The target is a secreted protein, or one domain of it: MTLPIGSYVVEISTGRVGTVMGHEGPYVQIRPLGGGREWDVEPEEVREATSSERLSAATAHANARSRGEVP

Our starting binder is a nanobody, numbered sequentially along its chain: QVKLQESGGGLVQPGESLTLSCAVSVRLSLINRVGWYRQAPGKQREMVASISKKGIVYYLDSVKGRFTVSRDNTKNTVKLQMNSLKPEDTAIYYCNARLKEGGYTDSYWGQGTQVTVSS

Modelled complex:
Amino acid sequence: MTLPIGSYVVEISTGRVGTVMGHEGPYVQIRPLGGGREWDVEPEEVREATSSERLSAATAHANARSRGEVP
Amino acid sequence: QVKLQESGGGLVQPGESLTLSCAVSVRLSLINRVGWYRQAPGKQREMVASISKKGIVYYLDSVKGRFTVSRDNTKNTVKLQMNSLKPEDTAIYYCNARLKEGGYTDSYWGQGTQVTVSS
């Protein structure tokens, strides 16, 4: 099953949240919340993010921005 | 520092078989996915077949049933068995290794080996 482009997803091993930007072979290509460098994840290592996970990641990104740790 | 060396390319007639081999300079257990891409003149490079660290395989639809990817962790090699070759399989075949480094997936490439299937 292919995760749709734009889906919010979690990399299972790291807990990193992002959005699906595309696919290459089996890989799911993911962009972090707020943008930045994309990374490839094996399909079995990614799942849809819950609303809670999405909110938590957005909050963490906003806090890092206010501290100057990310753009 | 990941070096990849392909071998086994050549000129064959339609219906014949070839085995490509890729020697990898690091242990295959360190590589997240290893496999083969190909690029024909005037076409985009495409992933043909690959196998993950966990043994999960991928095949391009047009080669399913004809090509088999495998790895040998003791010899640190990846092989592509290509059966029932067709002229449209003519391309440069590249070995590729994908490693997760610093939270990102980096690609390492061999120099390529030519496979030509006469028409």

The site is a largely acidic patch of target strands and loops, including Glu24, Tyr27 and the stretch from Arg37 to Glu45. The nanobody meets it with its binding loops, CDR1 to CDR3, and some framework. All structures and outcomes here are computed, and none has been measured. We always change binder residues, the partners named are always the target's, and the baseline is the best design so far.

We begin with asparagine in place of Arg33, threonine in place of Ile56 and glycine in place of Arg98. Arg33, in CDR1, forms a salt bridge with Glu42; Ile56, in CDR2, grazes Glu44; and Arg98, in CDR3, pairs with Glu24 and Asp40. With these changes, binding would probably be compromised. No reliable pose emerges, perhaps because so much positive charge is withdrawn from an acidic surface.

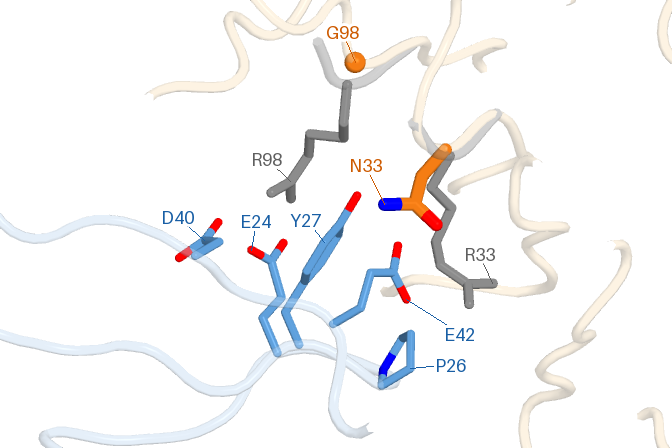
Asn33 and Gly98 laid onto the earlier pose near target Glu24, Asp40 and Glu42, with old side chains gray, new ones orange and target residues blue. Dashes in these pictures mark polar contacts in a single prediction; some don't hold up in repeat predictions, and the text doesn't count them.

Next we examine threonine in place of Ile51 and tryptophan in place of Tyr58, both in CDR2. Ile51 has no steady partner, while Tyr58 rests on Gly25 and Pro26. Predicted binding is enhanced, and this becomes the baseline. Trp58 covers the same loop, which may suit a broader ring. Thr51 brushes Tyr27, and Arg33 switches from Glu42 to Glu24 and Asp40.

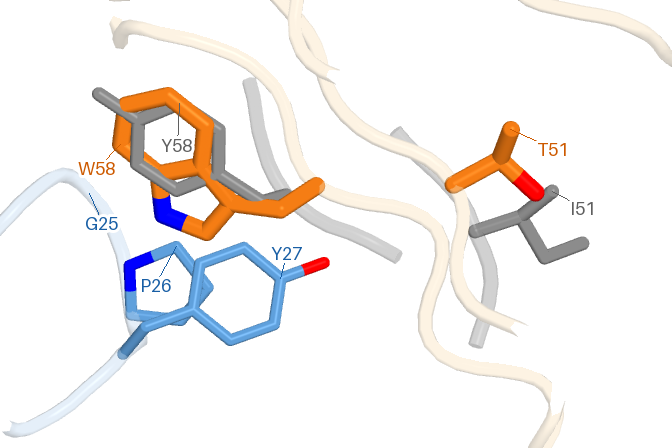
Trp58 and Thr51 with target Gly25, Pro26 and Tyr27.

Now take tryptophan in place of Ser52, which touches Tyr27 and hydrogen-bonds to Glu42, and lysine in place of Gly103, whose backbone bonds to Arg16. The variant behaves in the model as a severely compromised binder. It finds no dependable pose. Tryptophan may crowd its pocket, and lysine may repel Arg16.

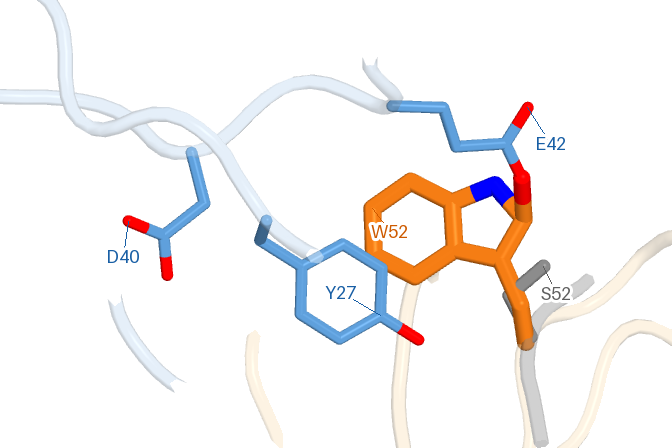
Tryptophan in place of Ser52, with target Tyr27, Asp40 and Glu42.

Trial four puts threonine in place of Ile56, which now lies against Tyr27, Glu42 and Pro43, and histidine in place of Tyr104, which leans on Arg37. The pair renders the binder stickier in prediction, and we keep both. Thr56 hydrogen-bonds to Glu42 and His104 to Arg37. Polar groups seem to suit these charged neighbors, though we cannot divide the credit.

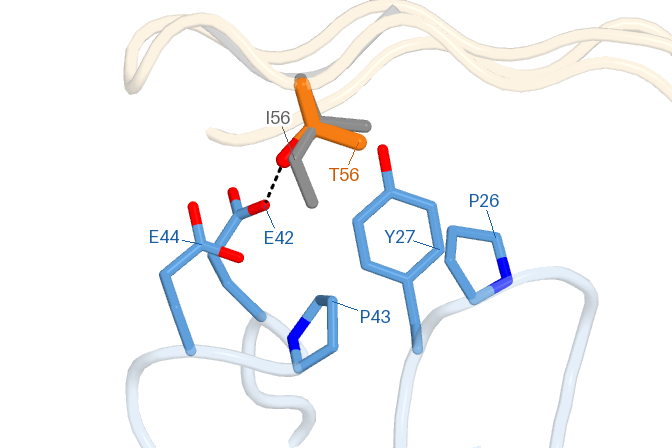
Threonine in place of Ile56, with target Tyr27, Glu42 and Pro43.

Suppose we put asparagine in place of Arg33 and isoleucine in place of Thr105. Arg33 bridges Glu24 and Asp40, while Thr105 lies along Trp39 and bonds to the backbone of Glu38 and Asp40. Binding would probably be badly compromised. The model cannot settle on a pose, and the lost charge or the lost hydroxyl could be responsible.

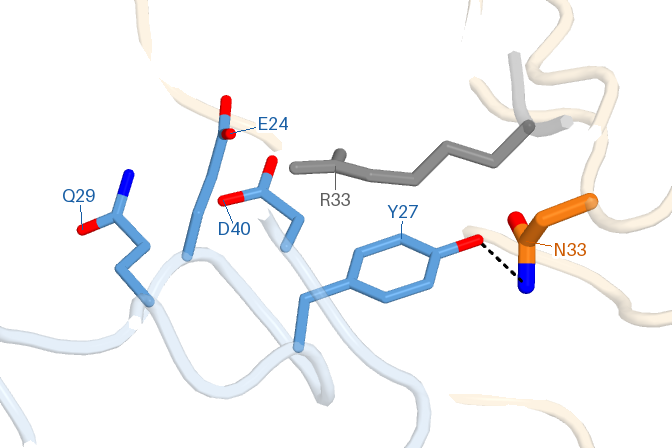
Asparagine in place of Arg33, with target Glu24, Tyr27 and Asp40.

Here we examine phenylalanine in place of Asn32, leucine in place of Ser50 and isoleucine in place of Thr51. Asn32 skims Glu42, Ser50 hydrogen-bonds to Tyr27, and Thr51 just reaches that ring. Predicted binding is greatly diminished. Without a trustworthy pose, we can only suspect the loss of small polar groups near Tyr27.

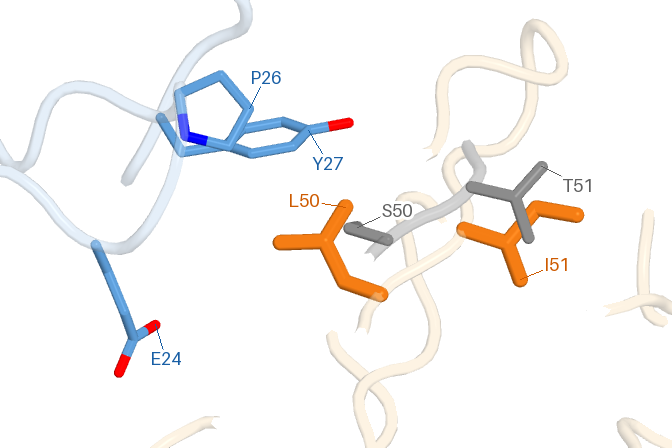
Leu50 and Ile51 with target Glu24, Pro26 and Tyr27.

Trial seven has glycine in place of Arg33, serine in place of Lys54 and arginine in place of Lys100. The old residues pair with Glu24 and Asp40, with Glu45, and with Glu11, respectively. The modelled variant is about equivalent to the baseline, which stays. Gly33 gives up its salt bridges, Ser54 bonds to Glu42, and Arg100 keeps Glu11 but approaches the like-charged Arg16. Apparently the charges at 33 and 54 can be spared in this combination.

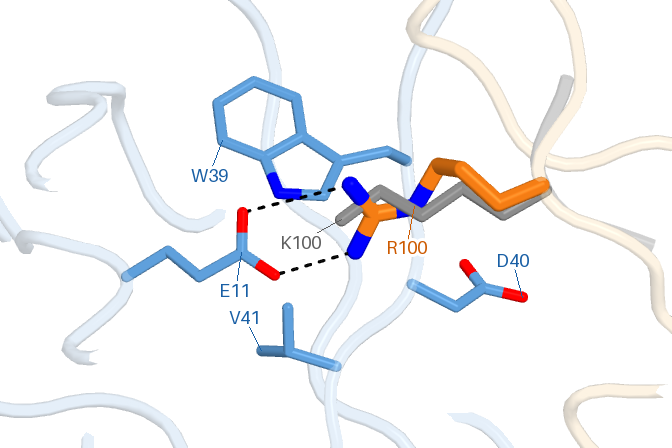
Arginine in place of Lys100, with target Glu11, Trp39 and Asp40.

In CDR1, we try isoleucine in place of Leu30, leucine in place of Ile31 and phenylalanine in place of Asn32. Only Asn32 reaches the target, lightly, at Glu42. These changes make the binder stickier in the model, and all enter the baseline. Phe32 spreads across Tyr27, Asp40, Val41 and Glu42, while Ile30 and Leu31 stay clear. The ring plausibly fills unused space, although it is never tested alone.

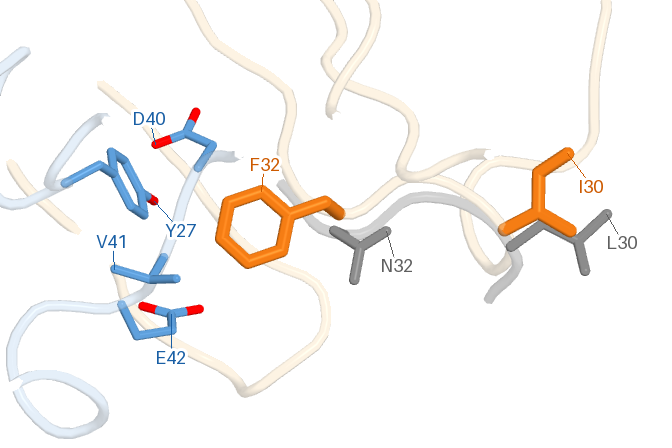
Phe32 and Ile30 with target Tyr27, Asp40, Val41 and Glu42.

What about glycine in place of Arg33, the partner of Glu24 and Asp40, with tyrosine in place of His104, the partner of Arg37? Binding would probably be compromised. Tyr104 still bonds to Arg37, but the salt bridges at 33 vanish and Ser50 lets go of Tyr27. Those losses also occur in trial seven without a net penalty, so their cost seems to depend on context.

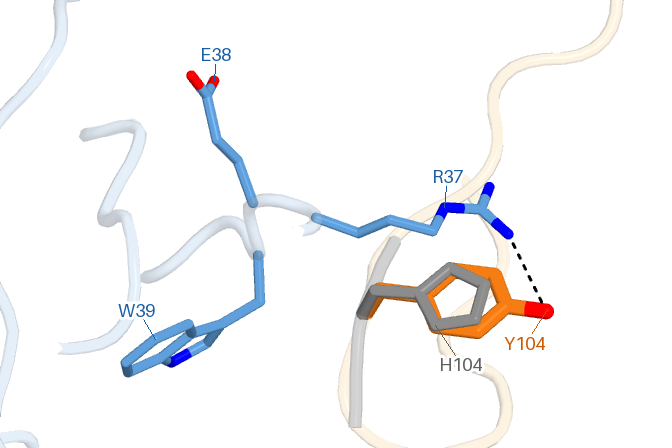
Tyrosine in place of His104, with target Arg37, Glu38 and Trp39.

We turn to leucine in place of Ser50, which bonds to Tyr27, and arginine in place of Leu99, which has no lasting contact. Computed binding is sharply diminished. No convincing pose appears. Leucine cannot supply serine's hydrogen bond, and arginine might disturb CDR3.

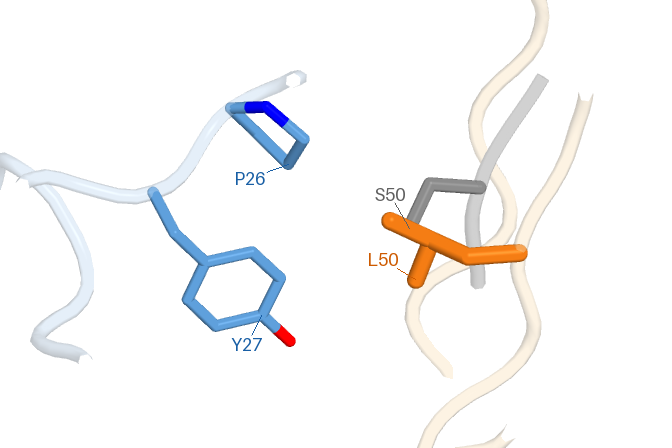
Leucine in place of Ser50, with target Pro26 and Tyr27.

Trial eleven pairs leucine in place of Ser50 with isoleucine in place of Thr51, both beside Tyr27. This behaves as a far poorer binder in prediction. Leu50 touches Tyr27 without the hydrogen bond, Ile51 has no steady partner, Met47 and Ser52 lose the ring, and Arg33 loses Asp40. The extra bulk may unsettle the fit around the tyrosine.

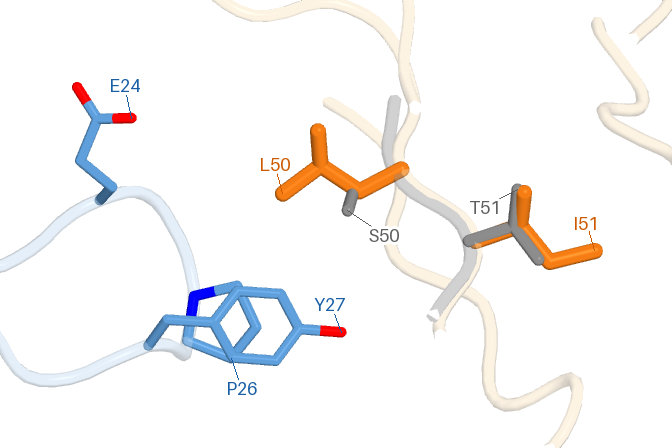
Leu50 and Ile51 with target Glu24, Pro26 and Tyr27.

Now comes arginine in place of Lys54, which touches Glu42 and pairs with Glu45, and histidine in place of Ser107, which sits off the interface. They render the modelled binder much less sticky. Yet Arg54 keeps the salt bridge and His107 stays away from the target, so the contacts do not explain the drop.

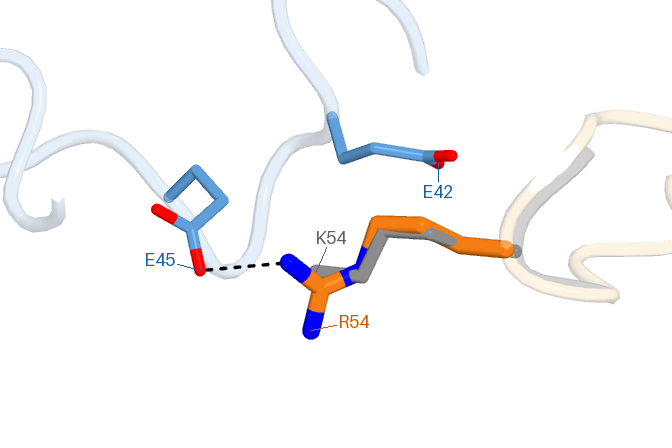
Arginine in place of Lys54, with target Glu42 and Glu45.

Consider asparagine in place of Ser50, tyrosine in place of Ser52 and serine in place of Gly103. The original serines flank Tyr27, Ser52 also bonds to Glu42, and the glycine backbone holds Arg16. Binding would probably be severely compromised. The pose is uncertain. Every change adds bulk, and asparagine's polarity does not rescue the combination.

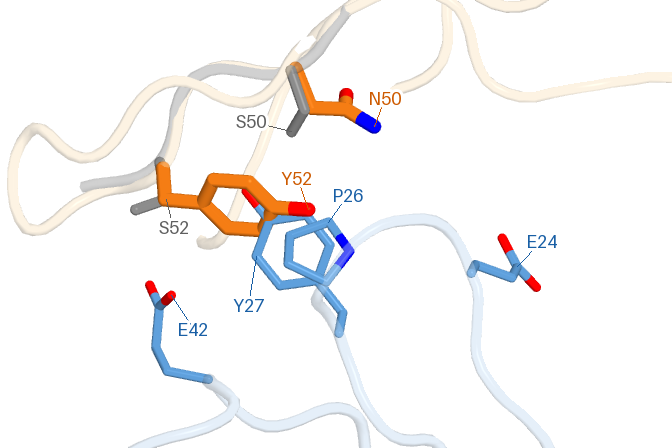
Tyr52 and Asn50 laid onto the earlier pose near target Pro26, Tyr27 and Glu42.

Here we examine glycine in place of Lys54, the partner of Glu45, and arginine in place of Gly103, the partner of Arg16. Predicted binding falls steeply. Gly54 loses the salt bridge, and Arg103 trades the backbone bond for a positive charge close to Arg16. Since serine at 54 is tolerated in trial seven, position 103 is the likelier cause.

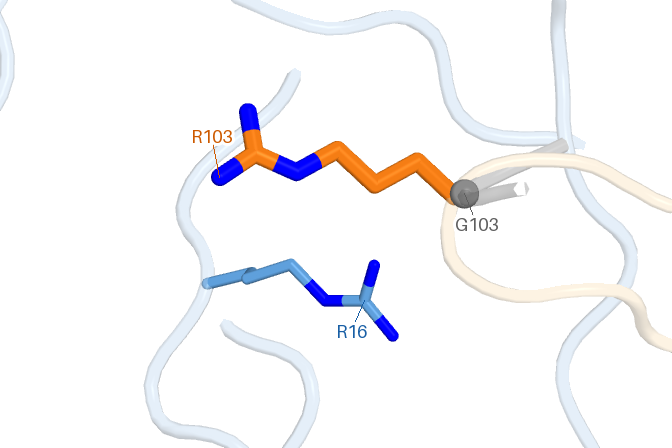
Arginine in place of Gly103, with target Arg16.

Trial fifteen uses tyrosine in place of Arg98, which bridges Glu24 and Asp40, and serine in place of Asp106, which bridges Arg37. The variant is predicted to be a much weaker binder. Tyr98 bonds to the Asp40 backbone, but the salt bridges at both positions disappear, as do the hydrogen bonds from Gly103 and His104. Matching charges probably help hold CDR3 down.

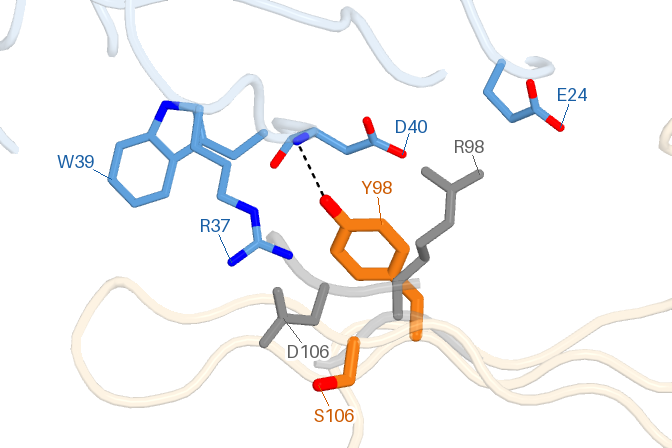
Tyr98 and Ser106 with target Glu24, Arg37 and Asp40.

Next are methionine in place of Val34, leucine in place of Ser50 and isoleucine in place of Lys100. Val34 has no steady partner, Ser50 bonds to Tyr27, and Lys100 holds Glu11 and the Asp40 backbone. The computed binder becomes less sticky. Met34 stays out of contact, Leu50 loses its hydrogen bond, and Ile100 only grazes Asp40. New bonds from Ser52 and Thr56 to Tyr27 may soften the loss.

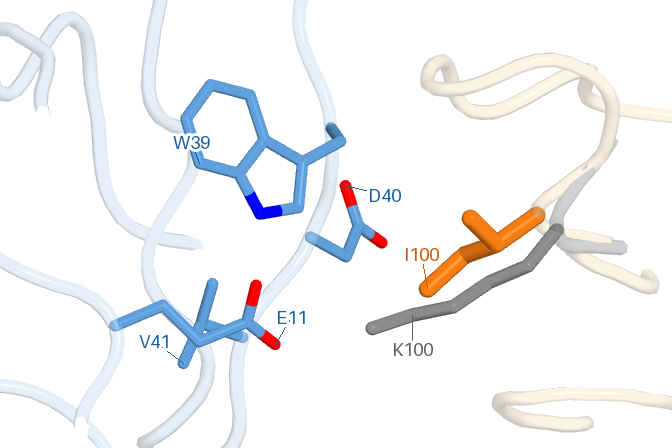
Isoleucine in place of Lys100, with target Glu11, Trp39 and Asp40.

Suppose we put tyrosine in place of Thr105, which bonds along the Glu38 and Asp40 backbone, and asparagine in place of Asp106, which pairs with Arg37. Binding would probably be heavily compromised. Tyr105 still touches Trp39 and Asp40 but loses the hydrogen bonds, and Asn106 scarcely reaches Arg37. Lys100 and Gly103 lose their bonds too, suggesting that the loop shifts as a whole.

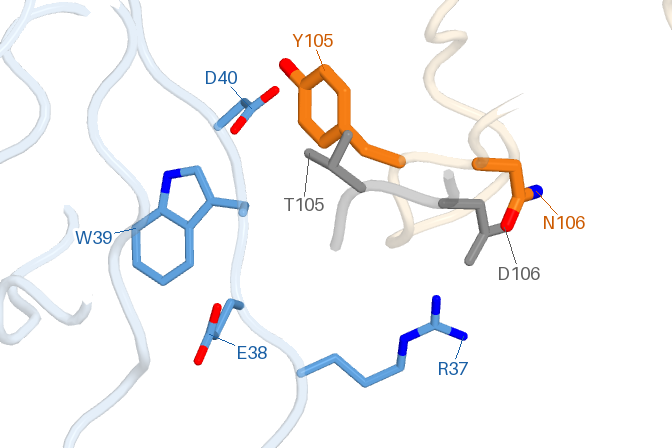
Tyr105 and Asn106 with target Arg37, Glu38, Trp39 and Asp40.

We also examine isoleucine in place of Thr51, arginine in place of Lys54 and isoleucine in place of Lys100. Thr51 brushes Tyr27, Lys54 pairs with Glu45, and Lys100 holds Glu11 and Asp40. Predicted binding is diminished. Arg54 bridges both Glu42 and Glu45, but Ile100 abandons Glu11, Thr56 loses Glu42 and Arg33 loses Asp40. Those losses presumably outweigh the gain.

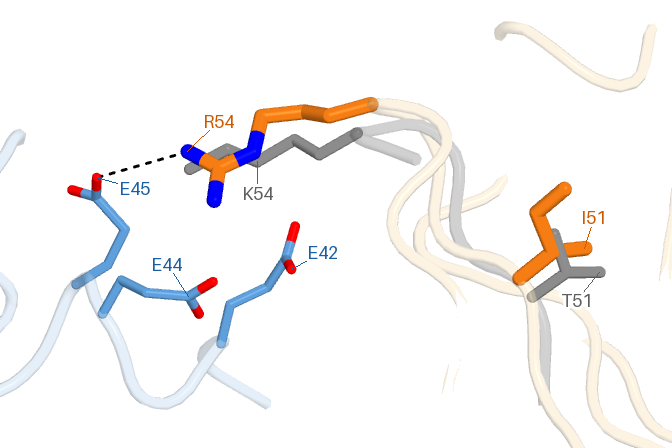
Arg54 and Ile51 with target Glu42, Glu44 and Glu45.

The best design is therefore that of trial eight, which carries Ile30, Leu31, Phe32, Thr51, Thr56, Trp58 and His104. It is predicted to bind far better than the start, with moderate confidence in the interface.

Its sequence is: QVKLQESGGGLVQPGESLTLSCAVSVRLSILFRVGWYRQAPGKQREMVASTSKKGTVWYLDSVKGRFTVSRDNTKNTVKLQMNSLKPEDTAIYYCNARLKEGGHTDSYWGQGTQVTVSS

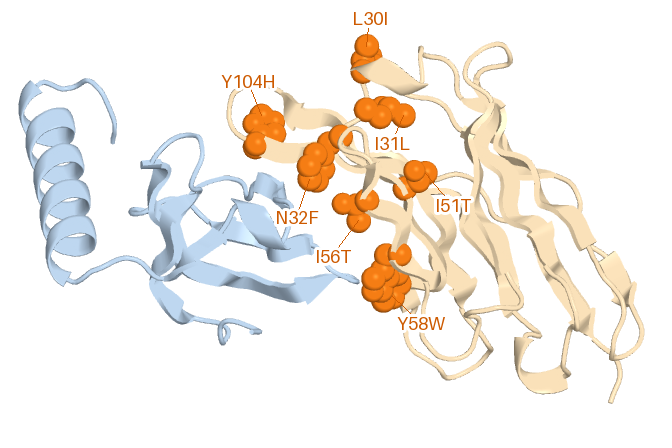
The final complex, with target pale blue, binder pale orange and changed side chains as orange spheres.

So what does this target want? The predictions favor aromatic rings at binder position 32, over target Tyr27 and Asp40 to Glu42, and at 58, over Gly25 and Pro26. Beside Tyr27 and Glu42, they favor small hydroxyl side chains at 50, 51, 52 and 56. They favor positive charges at 98 and 100, facing Glu24, Asp40 and Glu11, with Arg33 and Lys54 as more negotiable supports. The rest of CDR3 does best with Gly103 against Arg16, Thr105 along the target's backbone, and His104 and Asp106 at Arg37.

They disfavor bulk at 50, 52 and 105, any side chain tried at 103, and loss of charge at 98, 100 or 106. Because every change comes with others, these are preferences inferred from combinations.